# Editing a nanobody against early nodulin-like protein 9

The target is the phytocyanin domain of early nodulin-like protein 9 from Arabidopsis thaliana.

Target sequence: REFTVGGATGWTVPSGSQVYSQWAEQSRFQIGDSLLFVYQSNQDSVLQVTRDAYDSCNTDSPTAKFADGKTSVTLNHSGPYYFISGNKDNCKKNEKLVVIVMA

Starting nanobody, with both chains numbered sequentially: DVQLVESGGGLVQPGGSLRLSCAASGRTSSIAAMGWFRQAPGKEREFIGAILVAYGTKYYALSEKGRFTISRDNSKNTLYLQMNSLRPEDTAVYYCAALDDNGGYGPAEQYWGQGTLVTVSS

A model of the two together, with the target as the first chain:
Amino acid sequence: REFTVGGATGWTVPSGSQVYSQWAEQSRFQIGDSLLFVYQSNQDSVLQVTRDAYDSCNTDSPTAKFADGKTSVTLNHSGPYYFISGNKDNCKKNEKLVVIVMA
Amino acid sequence: DVQLVESGGGLVQPGGSLRLSCAASGRTSSIAAMGWFRQAPGKEREFIGAILVAYGTKYYALSEKGRFTISRDNSKNTLYLQMNSLRPEDTAVYYCAALDDNGGYGPAEQYWGQGTLVTVSS
Repeated sequence: REFTVGGATGWTVPSGSQVYSQWAEQSRFQIGDSLLFVYQSNQDSVLQVTRDAYDSCNTDSPTAKFADGKTSVTLNHSGPYYFISGNKDNCKKNEKLVVIVMA
Repeated sequence: DVQLVESGGGLVQPGGSLRLSCAASGRTSSIAAMGWFRQAPGKEREFIGAILVAYGTKYYALSEKGRFTISRDNSKNTLYLQMNSLRPEDTAVYYCAALDDNGGYGPAEQYWGQGTLVTVSS
């Protein structure tokens, strides 16, 4: 199944600190599901990162980087998945997401 | 490693309530999430809900929303499941699970408790 991150709002600096966490709470994510990030490619990006980088908004060494404006990430294994904006200031303003897959 | 011990199961009448506990011990600082599953006789194990340890985000199976509440005492590394309005079809072995935080590096280990039996019967 494909989940549009943030729903109609998409991937942007959210109006509050809990927008993406509340979005994530509405669904159970399973192996084989995908996350769809929708944003303007010249103004934002998606970084898949480690937990430490997620907590610190460190954009220097992502495990994956996407800037195509419509990014689909497949959840291929159990575990936590950490995402931040490639813009550090956006991440510090809570443009970040954690999802989990439990088998 | 991580050890999980469930408790609080037992016999309860329909419409009753029960609170399950899961105490985590061992390498608990690496746990990313804890959750509850259940398995009724002859059925597959099913997800009930989970909580992200560091961030407090909660996930519930859609079918259990409203009757079951997951909470966690961070100081005791203990996960709870509050079950209300219990029905005979809630009869199952209830399992605690923990998802290891692999730091975002590939597949994460998942640990299981031994389970606690909940029987809902007149």

All structures and binding outcomes here are computed predictions rather than measurements.

## Round 1: G104N

Binder G104, in CDR3, only grazes target Y82. Applied to this binder, G104N is predicted to be neutral for binding, so the starting design remains the parent sequence.

The asparagine rests against target T50 and T63, but binder Y105 leaves T50, and binder D101 loses its salt bridge to target R51. The gains and losses may simply cancel.

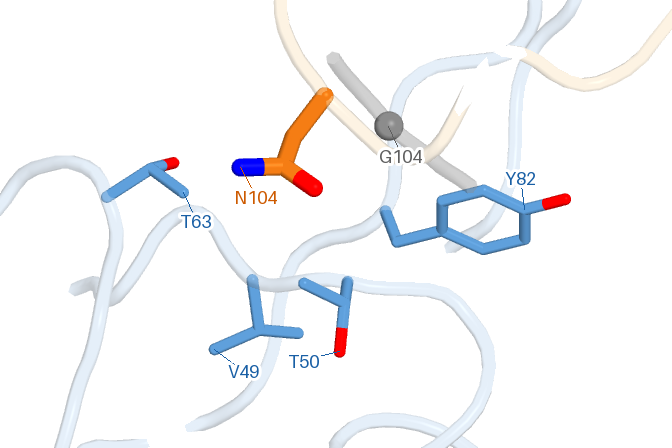
G104N with target V49, T50, T63 and Y82, showing the old side chain in gray, the new one in orange and target residues in blue. Dashes in these pictures mark polar contacts in a single prediction; some don't hold up in repeat predictions, and the text doesn't count them.

## Round 2: L52I+T57K+P107S+Q110S

In CDR2, L52 lies against target V98 and I100, and T57 against target E25. In CDR3, P107 contacts target H77, while Q110 contacts target M102 and hydrogen-bonds to the A103 backbone. The modelled interface after these edits is far less stable, and they are dropped.

K57 gains a salt bridge to E25, and S107 a backbone hydrogen bond with target S78. However, I52 loses V98, and S110 loses M102 and A103. The lost packing may outweigh the polar gains, though no single edit can be blamed.

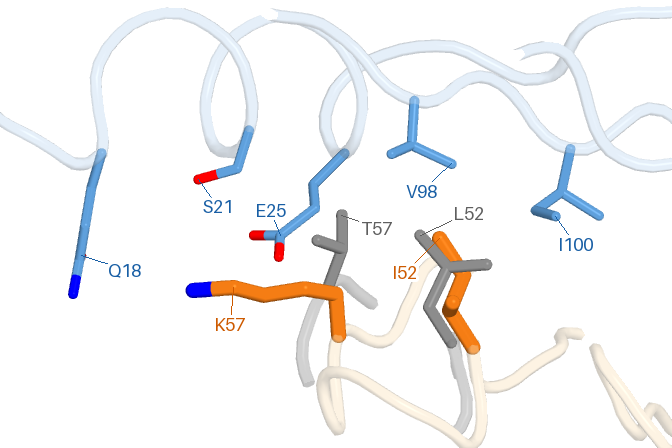
T57K and L52I with target S21, E25, V98 and I100.

## Round 3: A98V

A98, at the base of CDR3, makes only glancing contact with target M102. With A98V, predicted binding worsens, so alanine stays.

Valine engages M102 no better. Further along the loop, binder D101 and G103 lose their bonds to target R51, and binder Y105 moves from target T50 to D52. The branched side chain may be nudging CDR3 out of position.

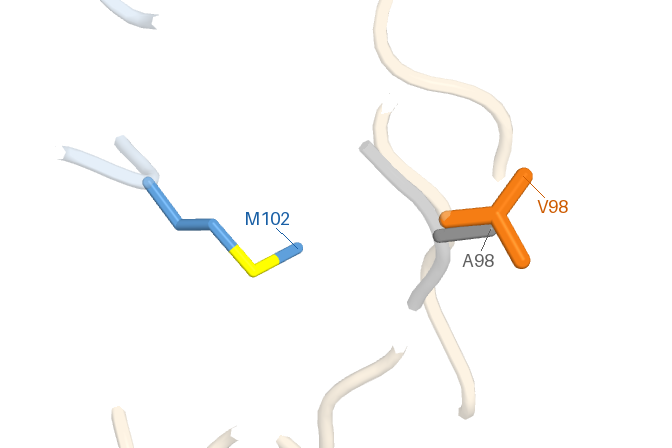
A98V with target M102.

## Round 4: A54S

A54, in CDR2, has no consistent contact with the target. Against the parent sequence, A54S is predicted to leave binding about the same, and it is not kept.

The new hydroxyl hydrogen-bonds to target R51. Such a bond may do little more than replace those both groups make with water.

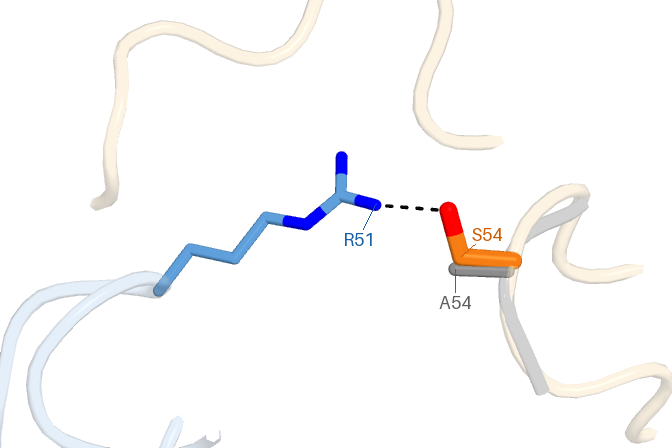
A54S with target R51.

## Round 5: L52Y+T57Y+G106H+P107N

In CDR2, L52 touches target V98 and I100, and T57 touches target E25. In CDR3, G106 skims target H77 and S78, and P107 rests on H77. The predicted verdict is an equivalent binder, so the parent sequence stands.

Y52 spreads across target V98, V99 and I100 and bonds to the I100 backbone, while Y57 adds target S21. Meanwhile, binder Y55 loses V98, and binder Y59 loses target A24 and F29. The larger rings seem to redistribute contact without improving the fit.

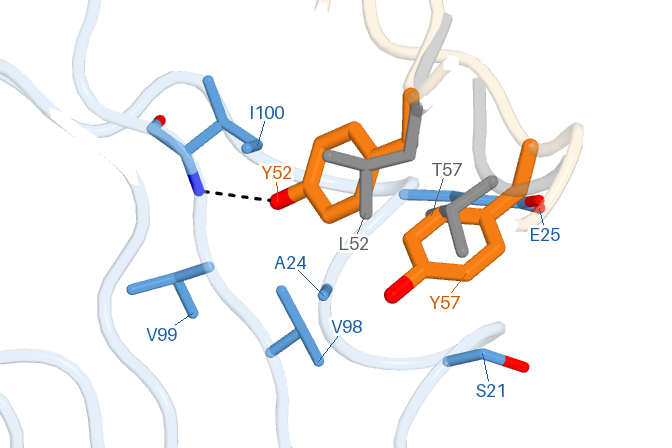
L52Y and T57Y with target S21, E25, V98, V99 and I100.

## Round 6: T57N

T57, in CDR2, sits against target E25 without a hydrogen bond. Applied to this binder, T57N is predicted to benefit binding, and it joins the parent sequence.

Asparagine keeps the packing and adds a hydrogen bond to E25, probably because its amide reaches the carboxylate more easily than threonine's hydroxyl. CDR3 shifts may also contribute, including a new bond from the binder's G106 backbone to target H77.

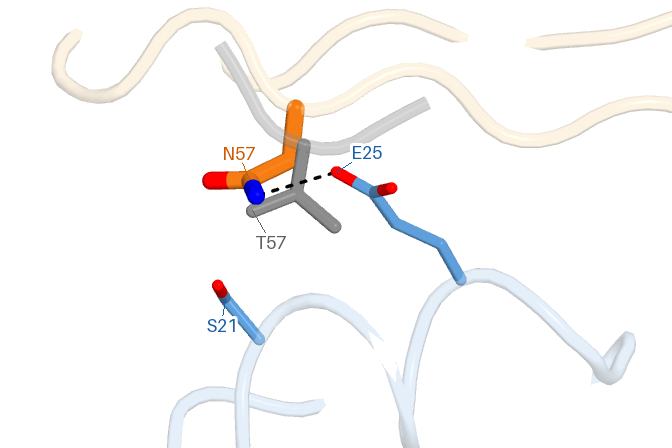
T57N with target S21 and E25.

## Round 7: K58T

K58, in CDR2, hardly reaches target E25. The modelled interface after K58T is probably less stable, though this is uncertain, and lysine stays.

Threonine is equally peripheral. Elsewhere, binder L99 loses target S78 and P80, and binder D101 loses its salt bridge, but the local contacts do not explain why.

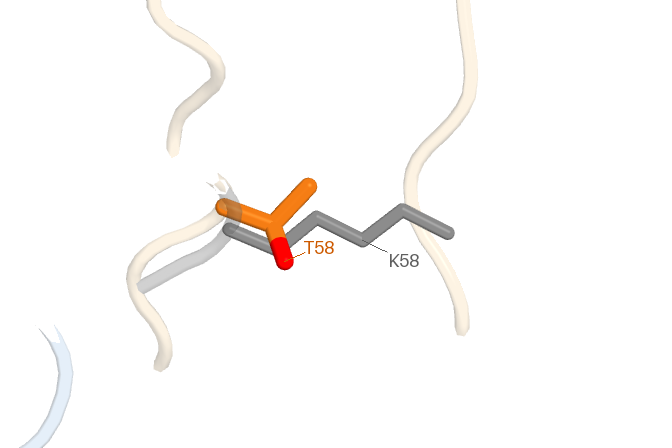
K58T, with no target residue close enough to draw.

## Round 8: A54G+N57T+Y105I+E109P

In CDR2, A54 grazes target R51 and N57 bonds to target E25. In CDR3, Y105 lies on target T50 and T63, while E109 has no lasting contact. With these edits, predicted binding worsens sharply, and none is kept.

P109 picks up target M102 and the I105 backbone bonds to target H77, but the tyrosine's packing and the E25 hydrogen bond disappear. Undoing round 6 likely explains some of the loss. Glycine and proline could also alter the loops' shapes.

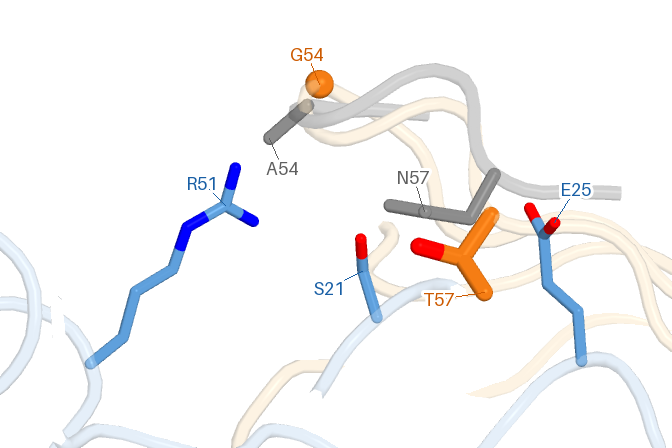
N57T and A54G with target S21, E25 and R51.

## Round 9: P107N

P107, in CDR3, leans on target H77. Against the parent sequence, P107N is predicted to leave binding essentially unchanged, and it is not adopted.

Asparagine finds no steady partner, and binder D101 loses its salt bridge to target R51 while gaining contact with target P80. Neither the proline's packing nor that bridge appears essential here.

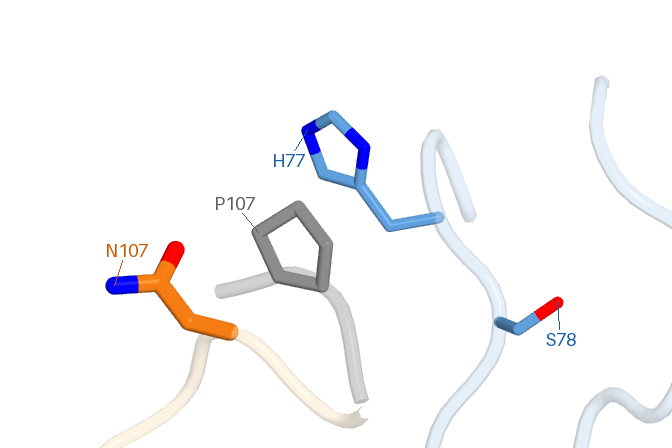
P107N with target H77 and S78.

## Round 10: Y55H

Binder Y55, in CDR2, meets a target helix, packing against Y54 and hydrogen-bonding to D55. The predicted verdict on Y55H is a severely impaired binder, so tyrosine stays.

Histidine still bonds to target D55 but loses Y54. Binder N57 also leaves target E25, which now pairs with binder K65. This suggests that the larger ring helps seat the nanobody in a way the hydrogen bond alone cannot.

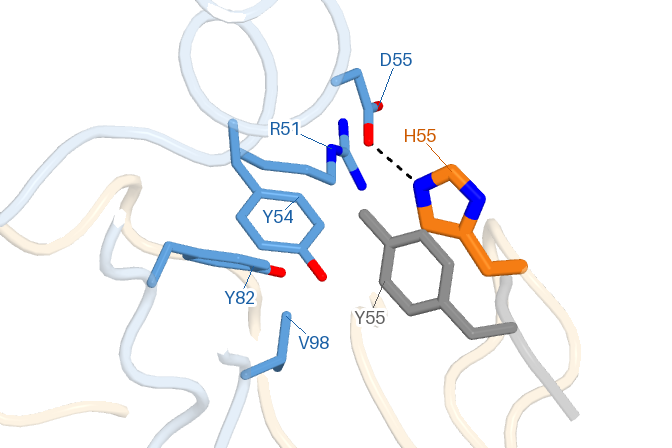
Y55H with target R51, Y54, D55, Y82 and V98.

## Round 11: N57T+K58T+Y105G+Q110E

In CDR2, N57 bonds to target E25, which K58 only brushes. In CDR3, Y105 covers target T50 and T63, and Q110 engages target M102 and the A103 backbone. Applied together, these edits are predicted to be detrimental to binding, and they are discarded.

T57 lacks the E25 hydrogen bond, G105 makes only faint contacts, and E110 switches to target S78. Rounds 6 and 7 already cast suspicion on both CDR2 edits, so the cost may well be shared.

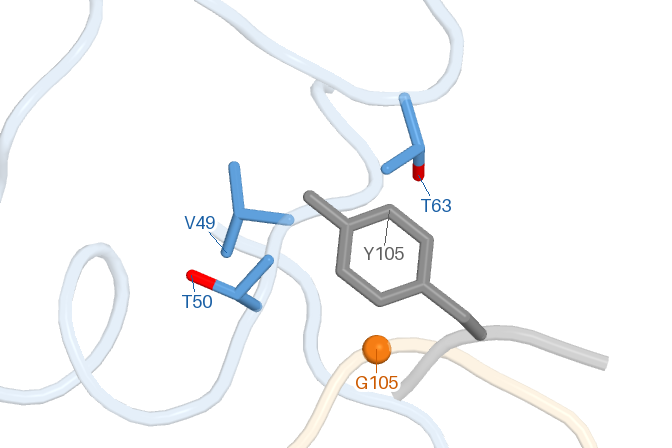
Y105G with target V49, T50 and T63.

## Round 12: S29F+A54G+N57T+Y105K

S29, in CDR1, has no regular target contact. Binder A54 skims target R51, N57 bonds to target E25, and Y105 rests on target T50 and T63. The modelled interface after these edits is less stable, and the parent sequence is retained.

F29 and G54 find no steady partner, K105 keeps only T50, and T57 again lacks the E25 hydrogen bond. That reversal is a likely contributor, but the other edits' effects cannot be separated.

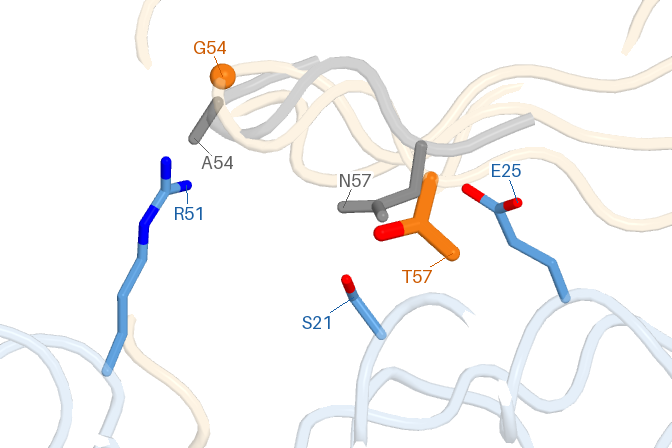
N57T and A54G with target S21, E25 and R51.

## Round 13: Q110E

Q110, late in CDR3, lies against target M102 and hydrogen-bonds to the A103 backbone. With Q110E alone, predicted binding worsens, so glutamine stays.

Glutamate turns to bond with target S78, and binder L99 loses target S78 and G79. Glutamine's amide can donate a hydrogen bond and a charged carboxylate cannot, which may explain why a side chain of nearly the same shape abandons the site.

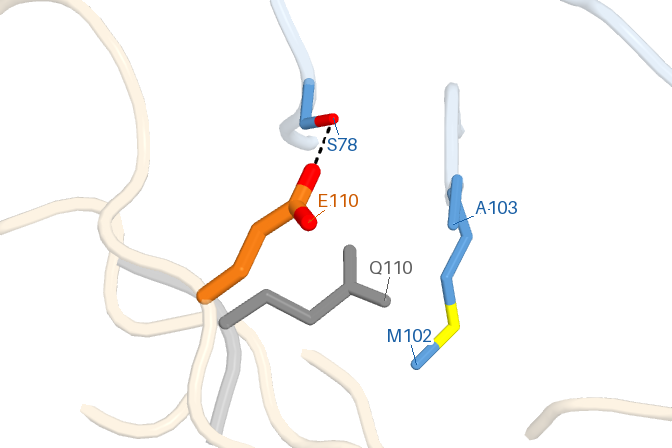
Q110E with target S78, M102 and A103.

## Round 14: K58R

K58, in CDR2, has only marginal contact with target E25. Against the parent sequence, K58R is predicted to give much the same binding, and it is not carried forward.

Arginine remains just as marginal. Alongside round 7, this hints that a long, positive side chain suits the position better than threonine, although no salt bridge accounts for it.

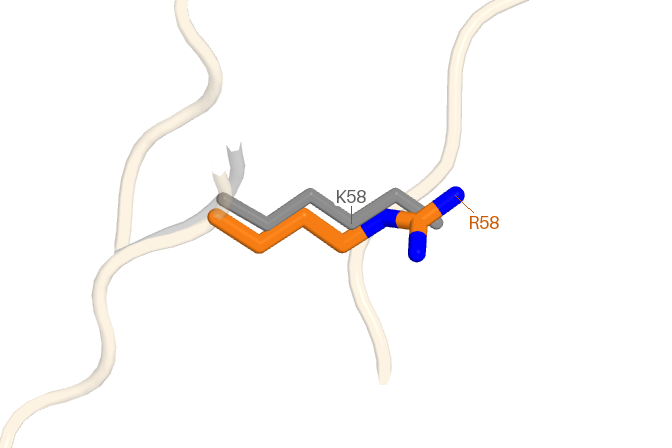
K58R, with no target residue near enough to show.

## Round 15: D100M+D101E+G103S+P107N

All of these sit in CDR3. D100 grazes target P80, and D101 forms a salt bridge with target R51 and a hydrogen bond with target Y82. G103 brushes target T50 and R51, and P107 rests on target H77. The predicted verdict is an improved binder, and the whole set enters the parent sequence.

E101 keeps the bonds to R51 and Y82, and N107 holds H77 while bonding to the target's S78 backbone. M100 scarcely meets P80, and S103 has no steady contact. Glutamate's longer reach or a changed loop shape could help, but no edit can take the credit, and P107N alone is predicted to be neutral in round 9.

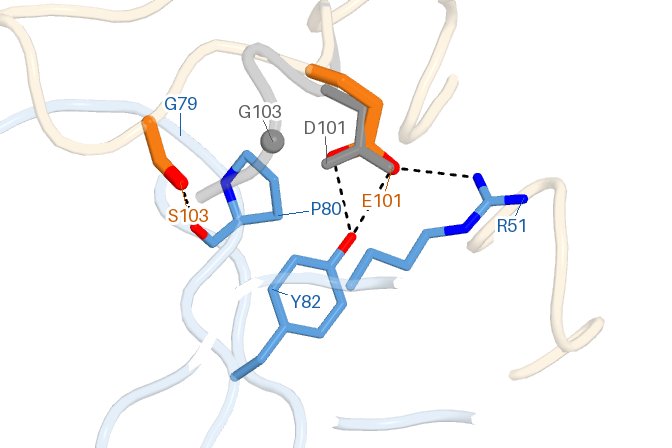
D101E and G103S with target R51, G79, P80 and Y82.

## Round 16: E101Q

E101, in CDR3, pairs with target R51 and hydrogen-bonds to target Y82. Applied to this binder, E101Q is predicted to be neutral, and glutamate stays.

Glutamine loses the salt bridge but keeps the Y82 bond, while binder N57 gains a bond to target S21 and binder Y59 to the target's V98 backbone. Either the charge matters little or these gains compensate.

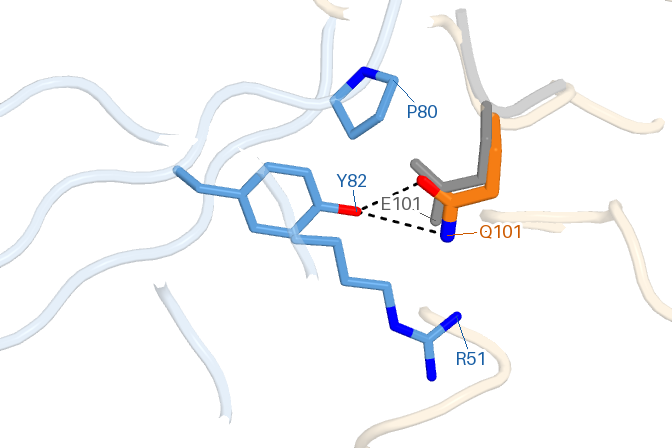
E101Q with target R51, P80 and Y82.

## Round 17: A54S

In the current parent sequence, A54 of CDR2 lightly touches target R51. The modelled interface after A54S is about as stable as before, so alanine remains.

Serine again bonds to R51, while binder L52 loses its contact with target V98. As in round 4, the added hydrogen bond seems to bring no net benefit.

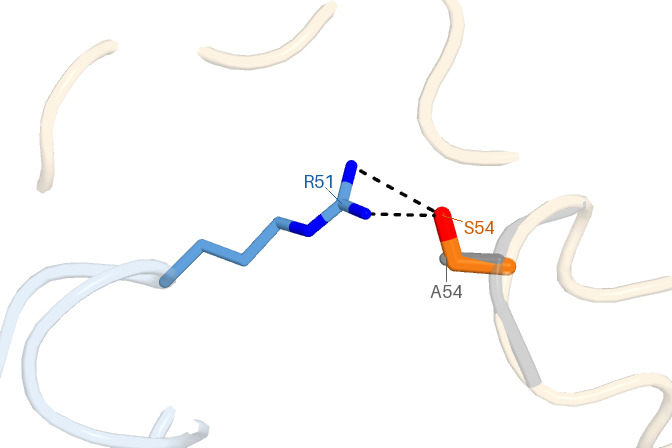
A54S with target R51.

## Round 18: N107P

N107, in CDR3, contacts target H77 and bonds to the S78 backbone. With N107P, predicted binding improves slightly, and proline returns to the parent sequence.

Proline keeps H77 and gives up the hydrogen bond, so the contacts do not explain the gain. Its ring may stiffen the loop in a useful shape. The result also suggests that round 15's benefit comes from among the other three edits.

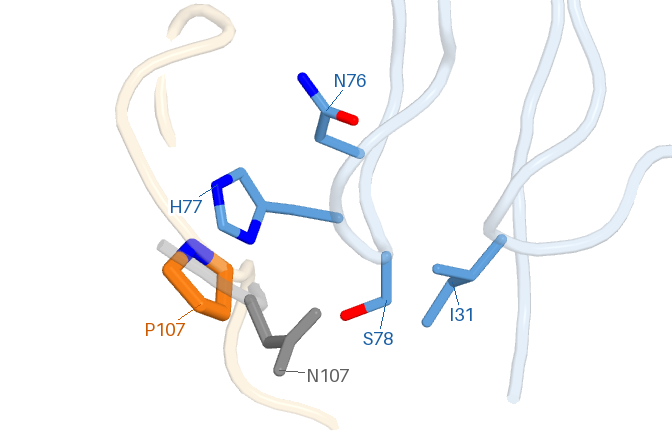
N107P with target I31, N76, H77 and S78.

## The best design and what this target favors

The best design carries T57N+D100M+D101E+G103S. It is predicted to bind far better than the starting nanobody, with a confidently modelled interface.

Final sequence: DVQLVESGGGLVQPGGSLRLSCAASGRTSSIAAMGWFRQAPGKEREFIGAILVAYGNKYYALSEKGRFTISRDNSKNTLYLQMNSLRPEDTAVYYCAALMENSGYGPAEQYWGQGTLVTVSS

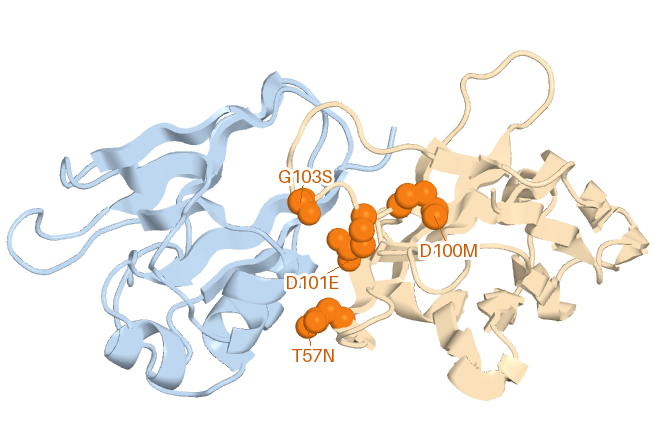
The final complex, with the target in pale blue, the binder in pale orange and side chains that differ from the start as orange spheres.

The predictions favor nonpolar and aromatic side chains over target P80, V98, I100 and M102. Binder A32, A33, F37, L52, Y59 and L99 supply this cover, though none is edited on its own. Beside that patch, binder P107 rests on target H77, with proline at most slightly preferred to asparagine, and the binder's A108 backbone bonds to target S78.

The clearest predicted preferences are for tyrosine at binder position 55, against target Y54 and D55, asparagine at 57, bonding to target E25, and glutamine at 110, reaching target M102 and the A103 backbone. At binder position 101, glutamate and glutamine both bond to target Y82 and fare alike, so the salt bridge to R51 looks optional. Binder M100 and S103 are supported only as a package with E101.

The predictions argue against histidine at binder position 55, a return to threonine at 57, valine at 98, glutamate at 110 and probably threonine at 58. Extra polar contacts from positions 54 and 104 bring no predicted gain, so weigh each new contact against what the rest of the interface gives up.